Q: An isoleucine on one of the target's helices lies where two binder helices meet. The target is YwnH, a putative phosphinothricin acetyltransferase from Bacillaceae, and the design is a 78-residue minibinder.

Target sequence: MVDMVMASVQVREMHRSDWERVRDIYKMGIEGGIATFETKAPDWEEWNKSKLTYGRLVAEIKGNVAGWVAITPYSSRQVYKGVVELGIYVDLDFQGNGIGSALIESILKICQKEGVWTIQAGVFPENIASLALHQKFGFNVVGRREKIAQLHGEWKDVLLLEKKI

Starting binder: QDEMSDAEAQAAAARAQMIELLQEKLKRFSKSKSKDKDDGDSRLRRLKELLQLAEQGNFDDRFFDLAQELQYERFRRQ

Computed backbone of the complex, before any changes:
Amino acid sequence: MVDMVMASVQVREMHRSDWERVRDIYKMGIEGGIATFETKAPDWEEWNKSKLTYGRLVAEIKGNVAGWVAITPYSSRQVYKGVVELGIYVDLDFQGNGIGSALIESILKICQKEGVWTIQAGVFPENIASLALHQKFGFNVVGRREKIAQLHGEWKDVLLLEKKI
Amino acid sequence: QDEMSDAEAQAAAARAQMIELLQEKLKRFSKSKSKDKDDGDSRLRRLKELLQLAEQGNFDDRFFDLAQELQYERFRRQ
């Protein structure tokens, strides 16, 4: 491990003007093949419609957006209104700067404030770094969904992670 | 102390889950052919180091860096 001083990570609310950068980071995650079943990044209308209006955060280093989080509702049924699913993406060129940790720490605080009581995440088993990151913040693997869907013709398992707050 | 016992149980479960996953990846890796022998040997060594760290309960910055480097290296080669 190299012990060096890193530029501070600042987490803030996402604005519409961040979309192009957020989409670029999402596209990197899609192209990496271990983060999502998506094969193409959505346009703004699709993304905006699918995400809750609170809990949209970006992480900056020296004014550069380098990561983002957003949440989606688990279900439209009111009994599940406190259950959300987390999506987190970090620019591969900014790895090693604590961006993922800063984003998860911030979204947990917002979720608690907004009355969320369960946060879920789906992680491909091959994404060791993401699993370790989530476990660092108290997510537990509650199940493995074997061969739940295909990505580029390959059946994929998904680890279902969950944190109670 | 119930709080210490719960925290210890959660940490042990997380360690066991990570170990099982890494062992699974190592098994799959040994059954596949690499198109680049040097690259395959490097990824194998990193996976073995990750497993050793997990078995020791070491989920510090070294673990995260190794995991991210393995992911990042794969992306840049494609």
């Amino acid at each position: 491990m190299v012990d060096m001083v890193m530029a501070s990570v600042q987490v803030r609310e996402m604005h519409r003007s961040d979309w192009e950068r957020v989409r670029d980071i999402y596209k990197m995650g899609i192209e990496g093949g271990i983060a999502t079943f998506e094969t193409k990044a959505p346009d703004w209308e699709e993304w905006n419609k699918s995400k809750l209006t609170y809990g949209r955060l970006v992480a900056e280093i020296k004014g550069n957006v380098a990561g983002w989080v957003a949440i989606t509702p688990y279900s439209s049924r009111q009994v599940y209104k406190g259950v959300v699913e987390l999506g987190i993406y970090v620019d591969l060129d900014f790895q090693g700067n604590g961006i993922g940790s800063a984003l998860i720490e911030s979204i947990l605080k917002i979720c608690q404030k907004e009355g969320v009581w369960t946060i879920q995440a789906g992680v491909f088993p091959e994404n060791i770094a993401s699993l370790a990151l989530h476990q660092k913040f108290g997510f537990n693997v509650v199940g493995r969904r074997e061969k739940i869907a295909q990505l580029h013709g390959e059946w994929k398992d998904v680890l279902l992670l969950e944190k109670k707050i | 102390q119930d709080e210490m016992s719960d925290a210890e149980a959660q940490a042990a479960a997380a360690r066991a889950q990570m170990i099982e996953l890494l062992q699974e990846k190592l098994k799959r890796f040994s059954k596949s052919k690499s198109k680049d022998k040097d690259d395959g040997d490097s990824r194998l060594r990193r996976l073995k180091e990750l497993l050793q760290l997990a078995e020791q309960g070491n989920f510090d910055d070294r673990f995260f860096d190794l995991a991210q480097e393995l992911q990042y290296e794969r992306f840049r080669r494609q």

How do they fit together?

A: That isoleucine is I128, surrounded by the binder's M18, L21, L22 and K25 from helix 1, and F63 and A67 from helix 3. Helix 1 also reaches the target's N140, V141 and R144, while helix 3 extends toward its G32, I34 and L92. All structures and binding effects here are computed, so they are plausible estimates rather than measurements.

Q: The first round makes Y72F and F75L in the binder's helix 3. What happens?

A: Binding is predicted to stay about the same. F72 still touches the target's L92 but lacks the hydroxyl that bonded to D93. L75 keeps G32 and loses E31 and L92. New hydrogen bonds, from binder A14 to Q135 and Q71 to E126, may compensate. The start remains the best design so far.

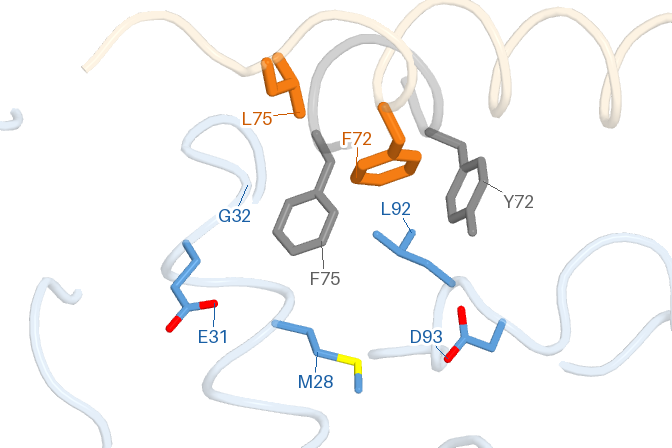
Y72F and F75L near target G32, L92 and D93, with old side chains gray, new ones orange and target residues blue. The close-ups each come from a single predicted structure, whose polar contacts are dashed; some don't hold up in repeat predictions, and the text doesn't count them.

Q: What about F64G, D65R and Y72K, all in helix 3?

A: They are predicted to impair binding. F64 lies against the target's A132, L133 and K136, and glycine gives up that cover while favoring helices less, which is a likely cause. Neither residue at 65 keeps a contact, and K72 loses the D93 bond, only grazing L92 and Q95.

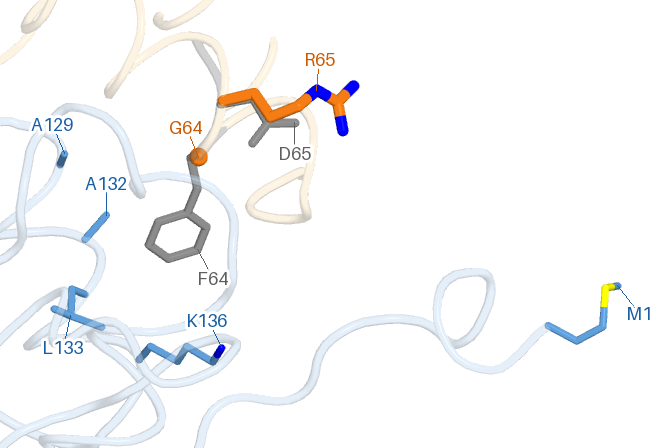
F64G and D65R near target A132, L133 and K136.

Q: And L21F with E24I, in helix 1?

A: That is a large predicted loss, with no reliable binding arrangement. L21 normally rests on the target's P125 and I128, and E24 forms a salt bridge with R144. A ring may crowd the first spot, and isoleucine cannot pair with a charge.

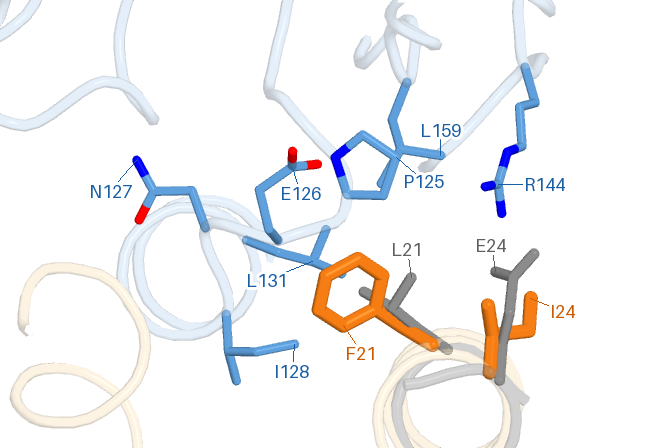
L21F and E24I, overlaid on the earlier design's pose, near target P125, I128 and R144.

Q: How do M18W and D61F fare?

A: They are predicted to be very harmful, leaving the binder's placement uncertain. The flexible M18 fits among the target's I128, L131 and A132, where rigid tryptophan may be too bulky. D61, which touches the target's M1, changes too, so the blame cannot be assigned.

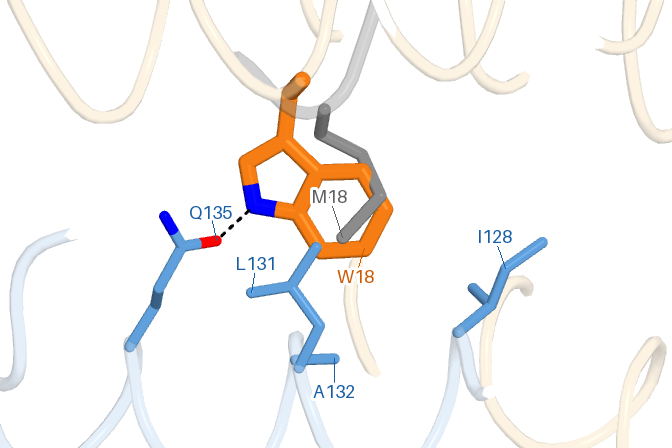
M18W near target I128, L131 and A132.

Q: What do Q68S and R74Y do in helix 3?

A: The pair is predicted to be harmless, without improving on the start. The shorter S68 still touches the target's Q95 but loses the hydrogen bond to it, suggesting that bond is dispensable. R74 only brushes I34, and Y74 sits just as loosely by G32 and I34.

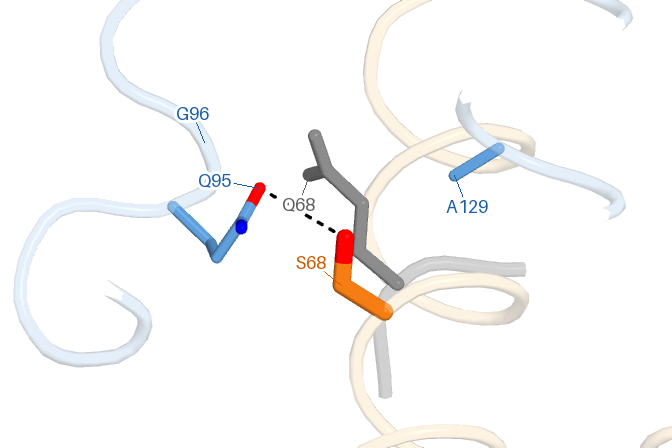
Q68S near target Q95 and G96.

Q: Suppose helix 1 takes Q17W and R28W?

A: Binding is predicted to be severely impaired, and no dependable complex emerges. Q17's amide bonds to the target's Q135 and the V141 backbone, an arrangement tryptophan is unlikely to reproduce. Replacing R28 removes a positive charge close to R144, but any benefit is hidden.

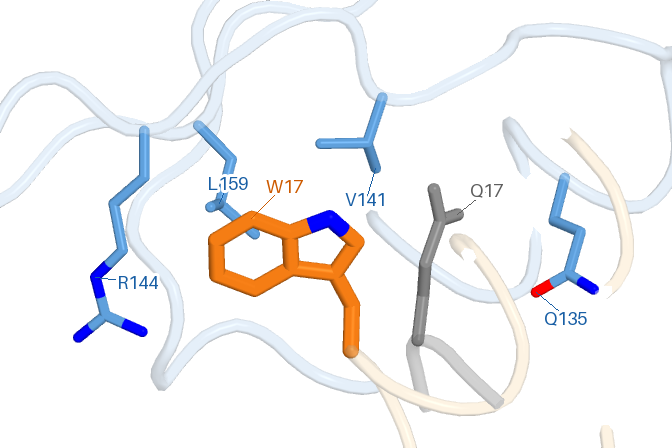
Q17W near target Q135, V141 and R144.

Q: What comes of L22F and R62L?

A: A large predicted loss, with no trustworthy pose. L22 leans on the target's I128, where phenylalanine might not fit. R62 has no lasting target contact, though replacing it could affect the binder's own fold.

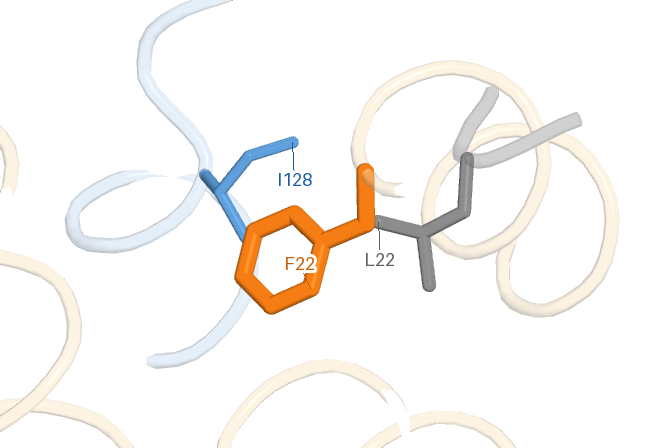
L22F near target I128.

Q: And M18V, R62Y and Y72W together?

A: These are predicted to be very harmful, and the binder cannot be placed with confidence. Valine may be too short to fill M18's space among the target's I128, L131 and A132. The round also puts rings at 62, which lacks a stable contact, and at 72, beside L92 and D93, so the cause is unresolved.

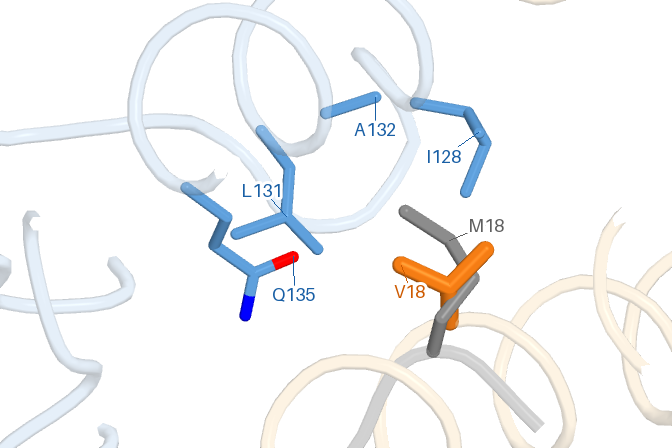
M18V near target I128, L131 and A132.

Q: What is the effect of Y72M and F75Q?

A: Little change in binding is predicted, and the start stays. M72 loses the target's D93 and hardly reaches L92. Q75 keeps G32 and L92 but not E31, and binder A14 gains a backbone bond to Q135. Neither aromatic ring appears essential.

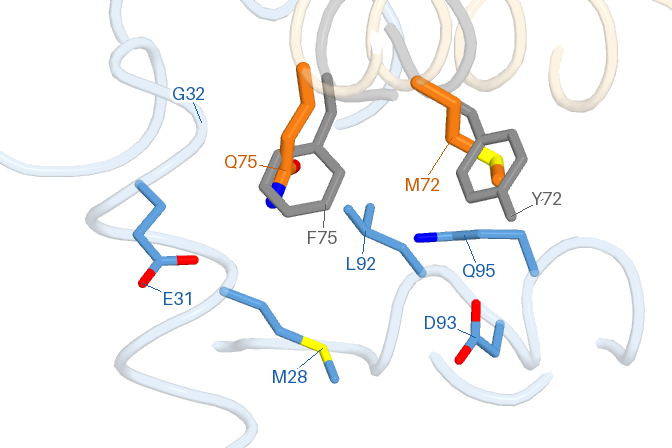
Y72M and F75Q near target E31, G32, L92 and D93.

Q: How about L21N, R45G and F75Y?

A: They bring a large predicted loss and no credible docking. Asparagine puts a polar group where L21 meets the target's nonpolar P125 and I128, which may be costly. Glycine could also weaken helix 2, where R45 makes no regular target contact. Y75 adds a hydroxyl to a ring that sat by E31, G32 and L92, with unknown effect.

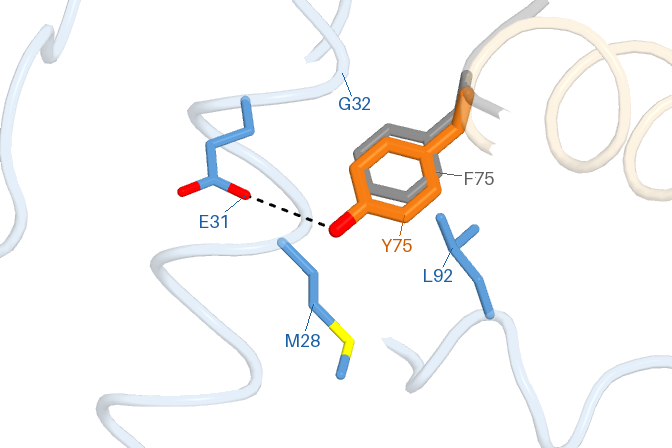
F75Y near target E31, G32 and L92.

Q: What happens with Q71N and Y72K?

A: They are predicted to improve binding, giving a new best design so far. N71 keeps Q71's contact with the target's I34 and adds a hydrogen bond to N127, perhaps because the shorter amide is better placed. K72 gives up D93 and only skims L92. The new bond is a plausible source of the gain, though neither substitution is tested alone.

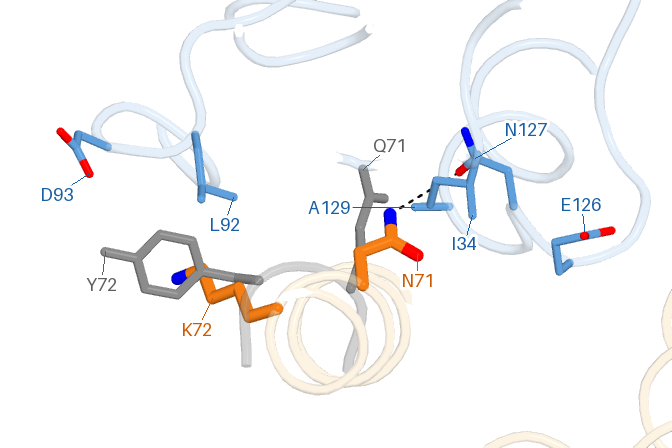
Q71N and Y72K near target I34, L92, D93 and N127.

Q: From that design, what do M18Q, N71R and R74Y do?

A: They are predicted to impair binding greatly, leaving the complex ill-defined. Glutamine brings polarity into M18's hydrophobic seat by the target's I128, and arginine replaces the short amide that bonds to N127. Either could matter. Y74 replaces an arginine near I34 and K156, but was tolerated earlier alongside Q68S.

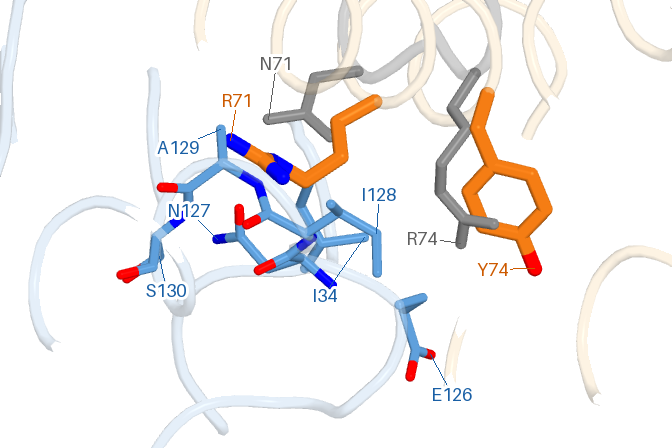
N71R and R74Y, overlaid on the earlier design's pose, near target I34, E126 and N127.

Q: And K25L with F75M?

A: This is a predicted gain, and both are carried forward. L25 touches the target's E126 and I128 as lysine did, and M75 keeps G32 and L92. Leucine may suit I128 better, but these unchanged partners explain little. Elsewhere, binder R28 gains a salt bridge with E126 and K72 reaches Q95.

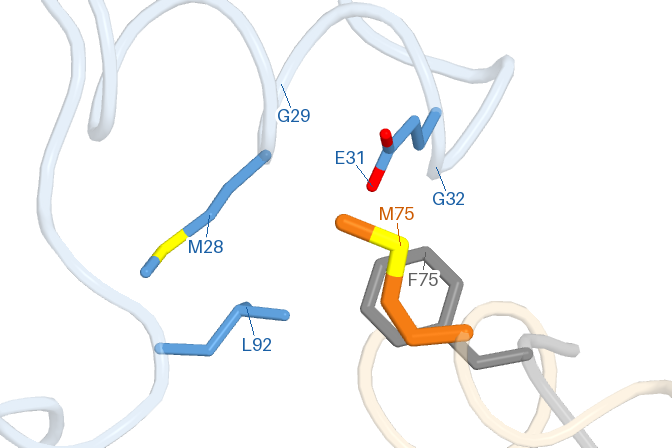
F75M near target G32 and L92.

Q: What follows from adding L21V, Q68E and R74Q?

A: The trio is predicted to be helpful and becomes the best design so far. V21 stays on the target's P125 and trades I128 for L131, while binder L70 now meets I128 and Q78 reaches G32. E68 loses Q95 but keeps a bond to the G96 backbone. Q74 leaves I34 and bonds to the E126 backbone, also removing a positive charge that sat near K156. The credit cannot be divided.

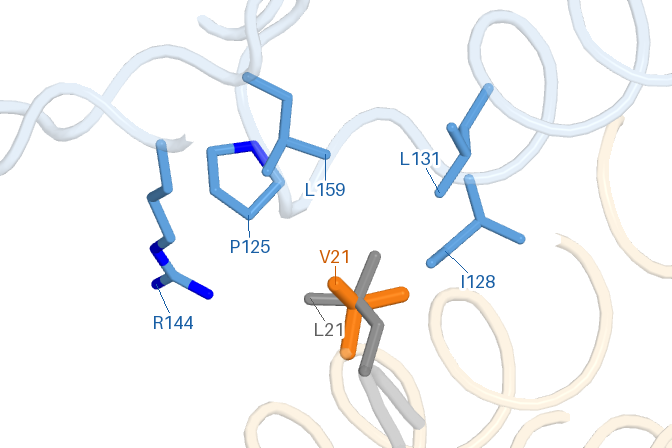
L21V near target P125, I128 and L131.

Q: How do A67I and Q74H compare?

A: They are predicted to be harmful. I67 touches the target's I128 and A129 as alanine did, but binder L25 loses I128, F63 loses A132 and F64 loses L133, as though the extra bulk props the helices away. H74 also swaps the E126 backbone bond for one to G32, which may contribute.

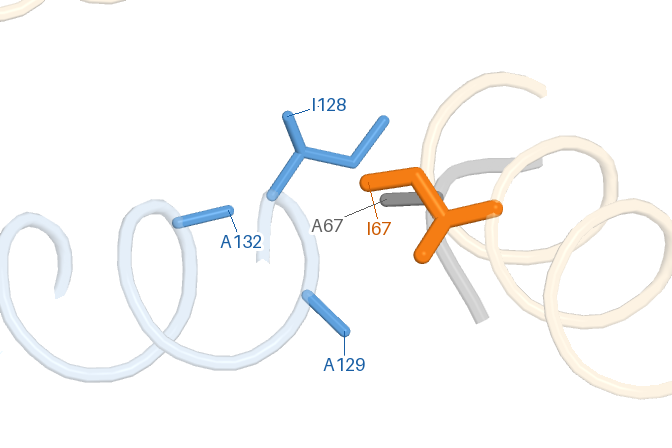
A67I near target I128, A129 and A132.

Q: What about Q10T, M18V and F64M?

A: The result is a large predicted loss. T10 loses glutamine's hydrogen bonds to the target's N140 and G138 backbone. V18 touches L131 and Q135 but no longer I128 or A132, and M64 misses K136. Binder A14 also loses its snug fit against Q135. The smaller side chains seem to fall short of their partners.

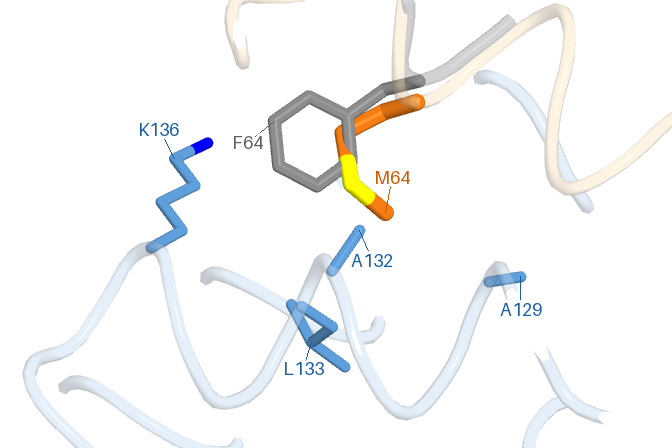
F64M near target A132, L133 and K136.

Q: And Q10W with A14L?

A: They are predicted to impair binding sharply. W10 touches the target's N140 without bonding to it or G138. L14 contacts Q135 and V141 but loses the backbone bond to Q135. Binder M18 shifts toward Q135 and, like L70, leaves I128, while V21 leaves L131. Added bulk here plausibly displaces helix 1.

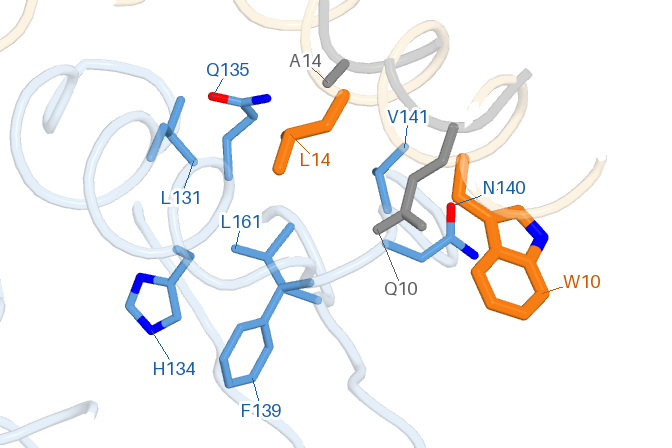
Q10W and A14L near target Q135, N140 and V141.

Q: Which design is best overall?

A: The one carrying L21V, K25L, Q68E, Q71N, Y72K, R74Q and F75M. It is predicted to bind far better than the start, with a confidently modelled interface.

Final binder: QDEMSDAEAQAAAARAQMIEVLQELLKRFSKSKSKDKDDGDSRLRRLKELLQLAEQGNFDDRFFDLAEELNKEQMRRQ

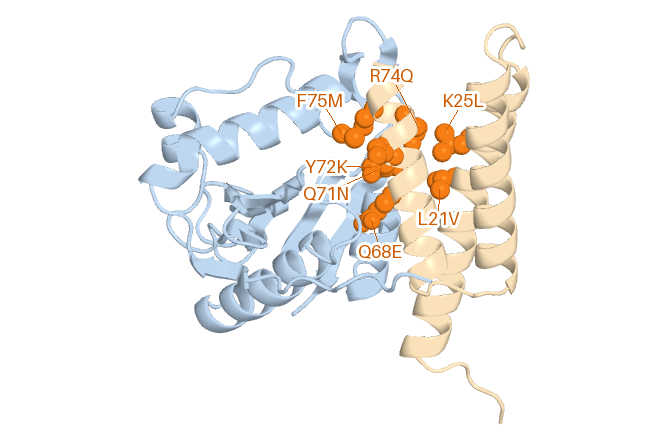
The final complex, with the target pale blue, the binder pale orange and side chains that differ from the start as orange spheres.

Q: What does this target want from a binder?

A: The predictions favor closely fitted nonpolar side chains along the target's surface from P125 to L133. Binder M18, L22, L25, A67 and L70 surround I128, with valine or leucine at 21 on P125 and phenylalanines at 63 and 64 over A132. Alanine appears to suit the close approaches at 14 and 67.

Around that core, they favor well-placed polar groups: Q10 for the target's G138 and N140, E24 for R144, E68 for the G96 backbone, N71 for N127 and Q74 for the E126 backbone, with Q17 beside V141. Positions 72 and 75 accept varied side chains.

They argue against replacing M18, Q10 or F64, enlarging A14 or A67, putting large rings at 17, 21 or 22, and making 21 polar. Every substitution came with others, so these preferences remain inferences.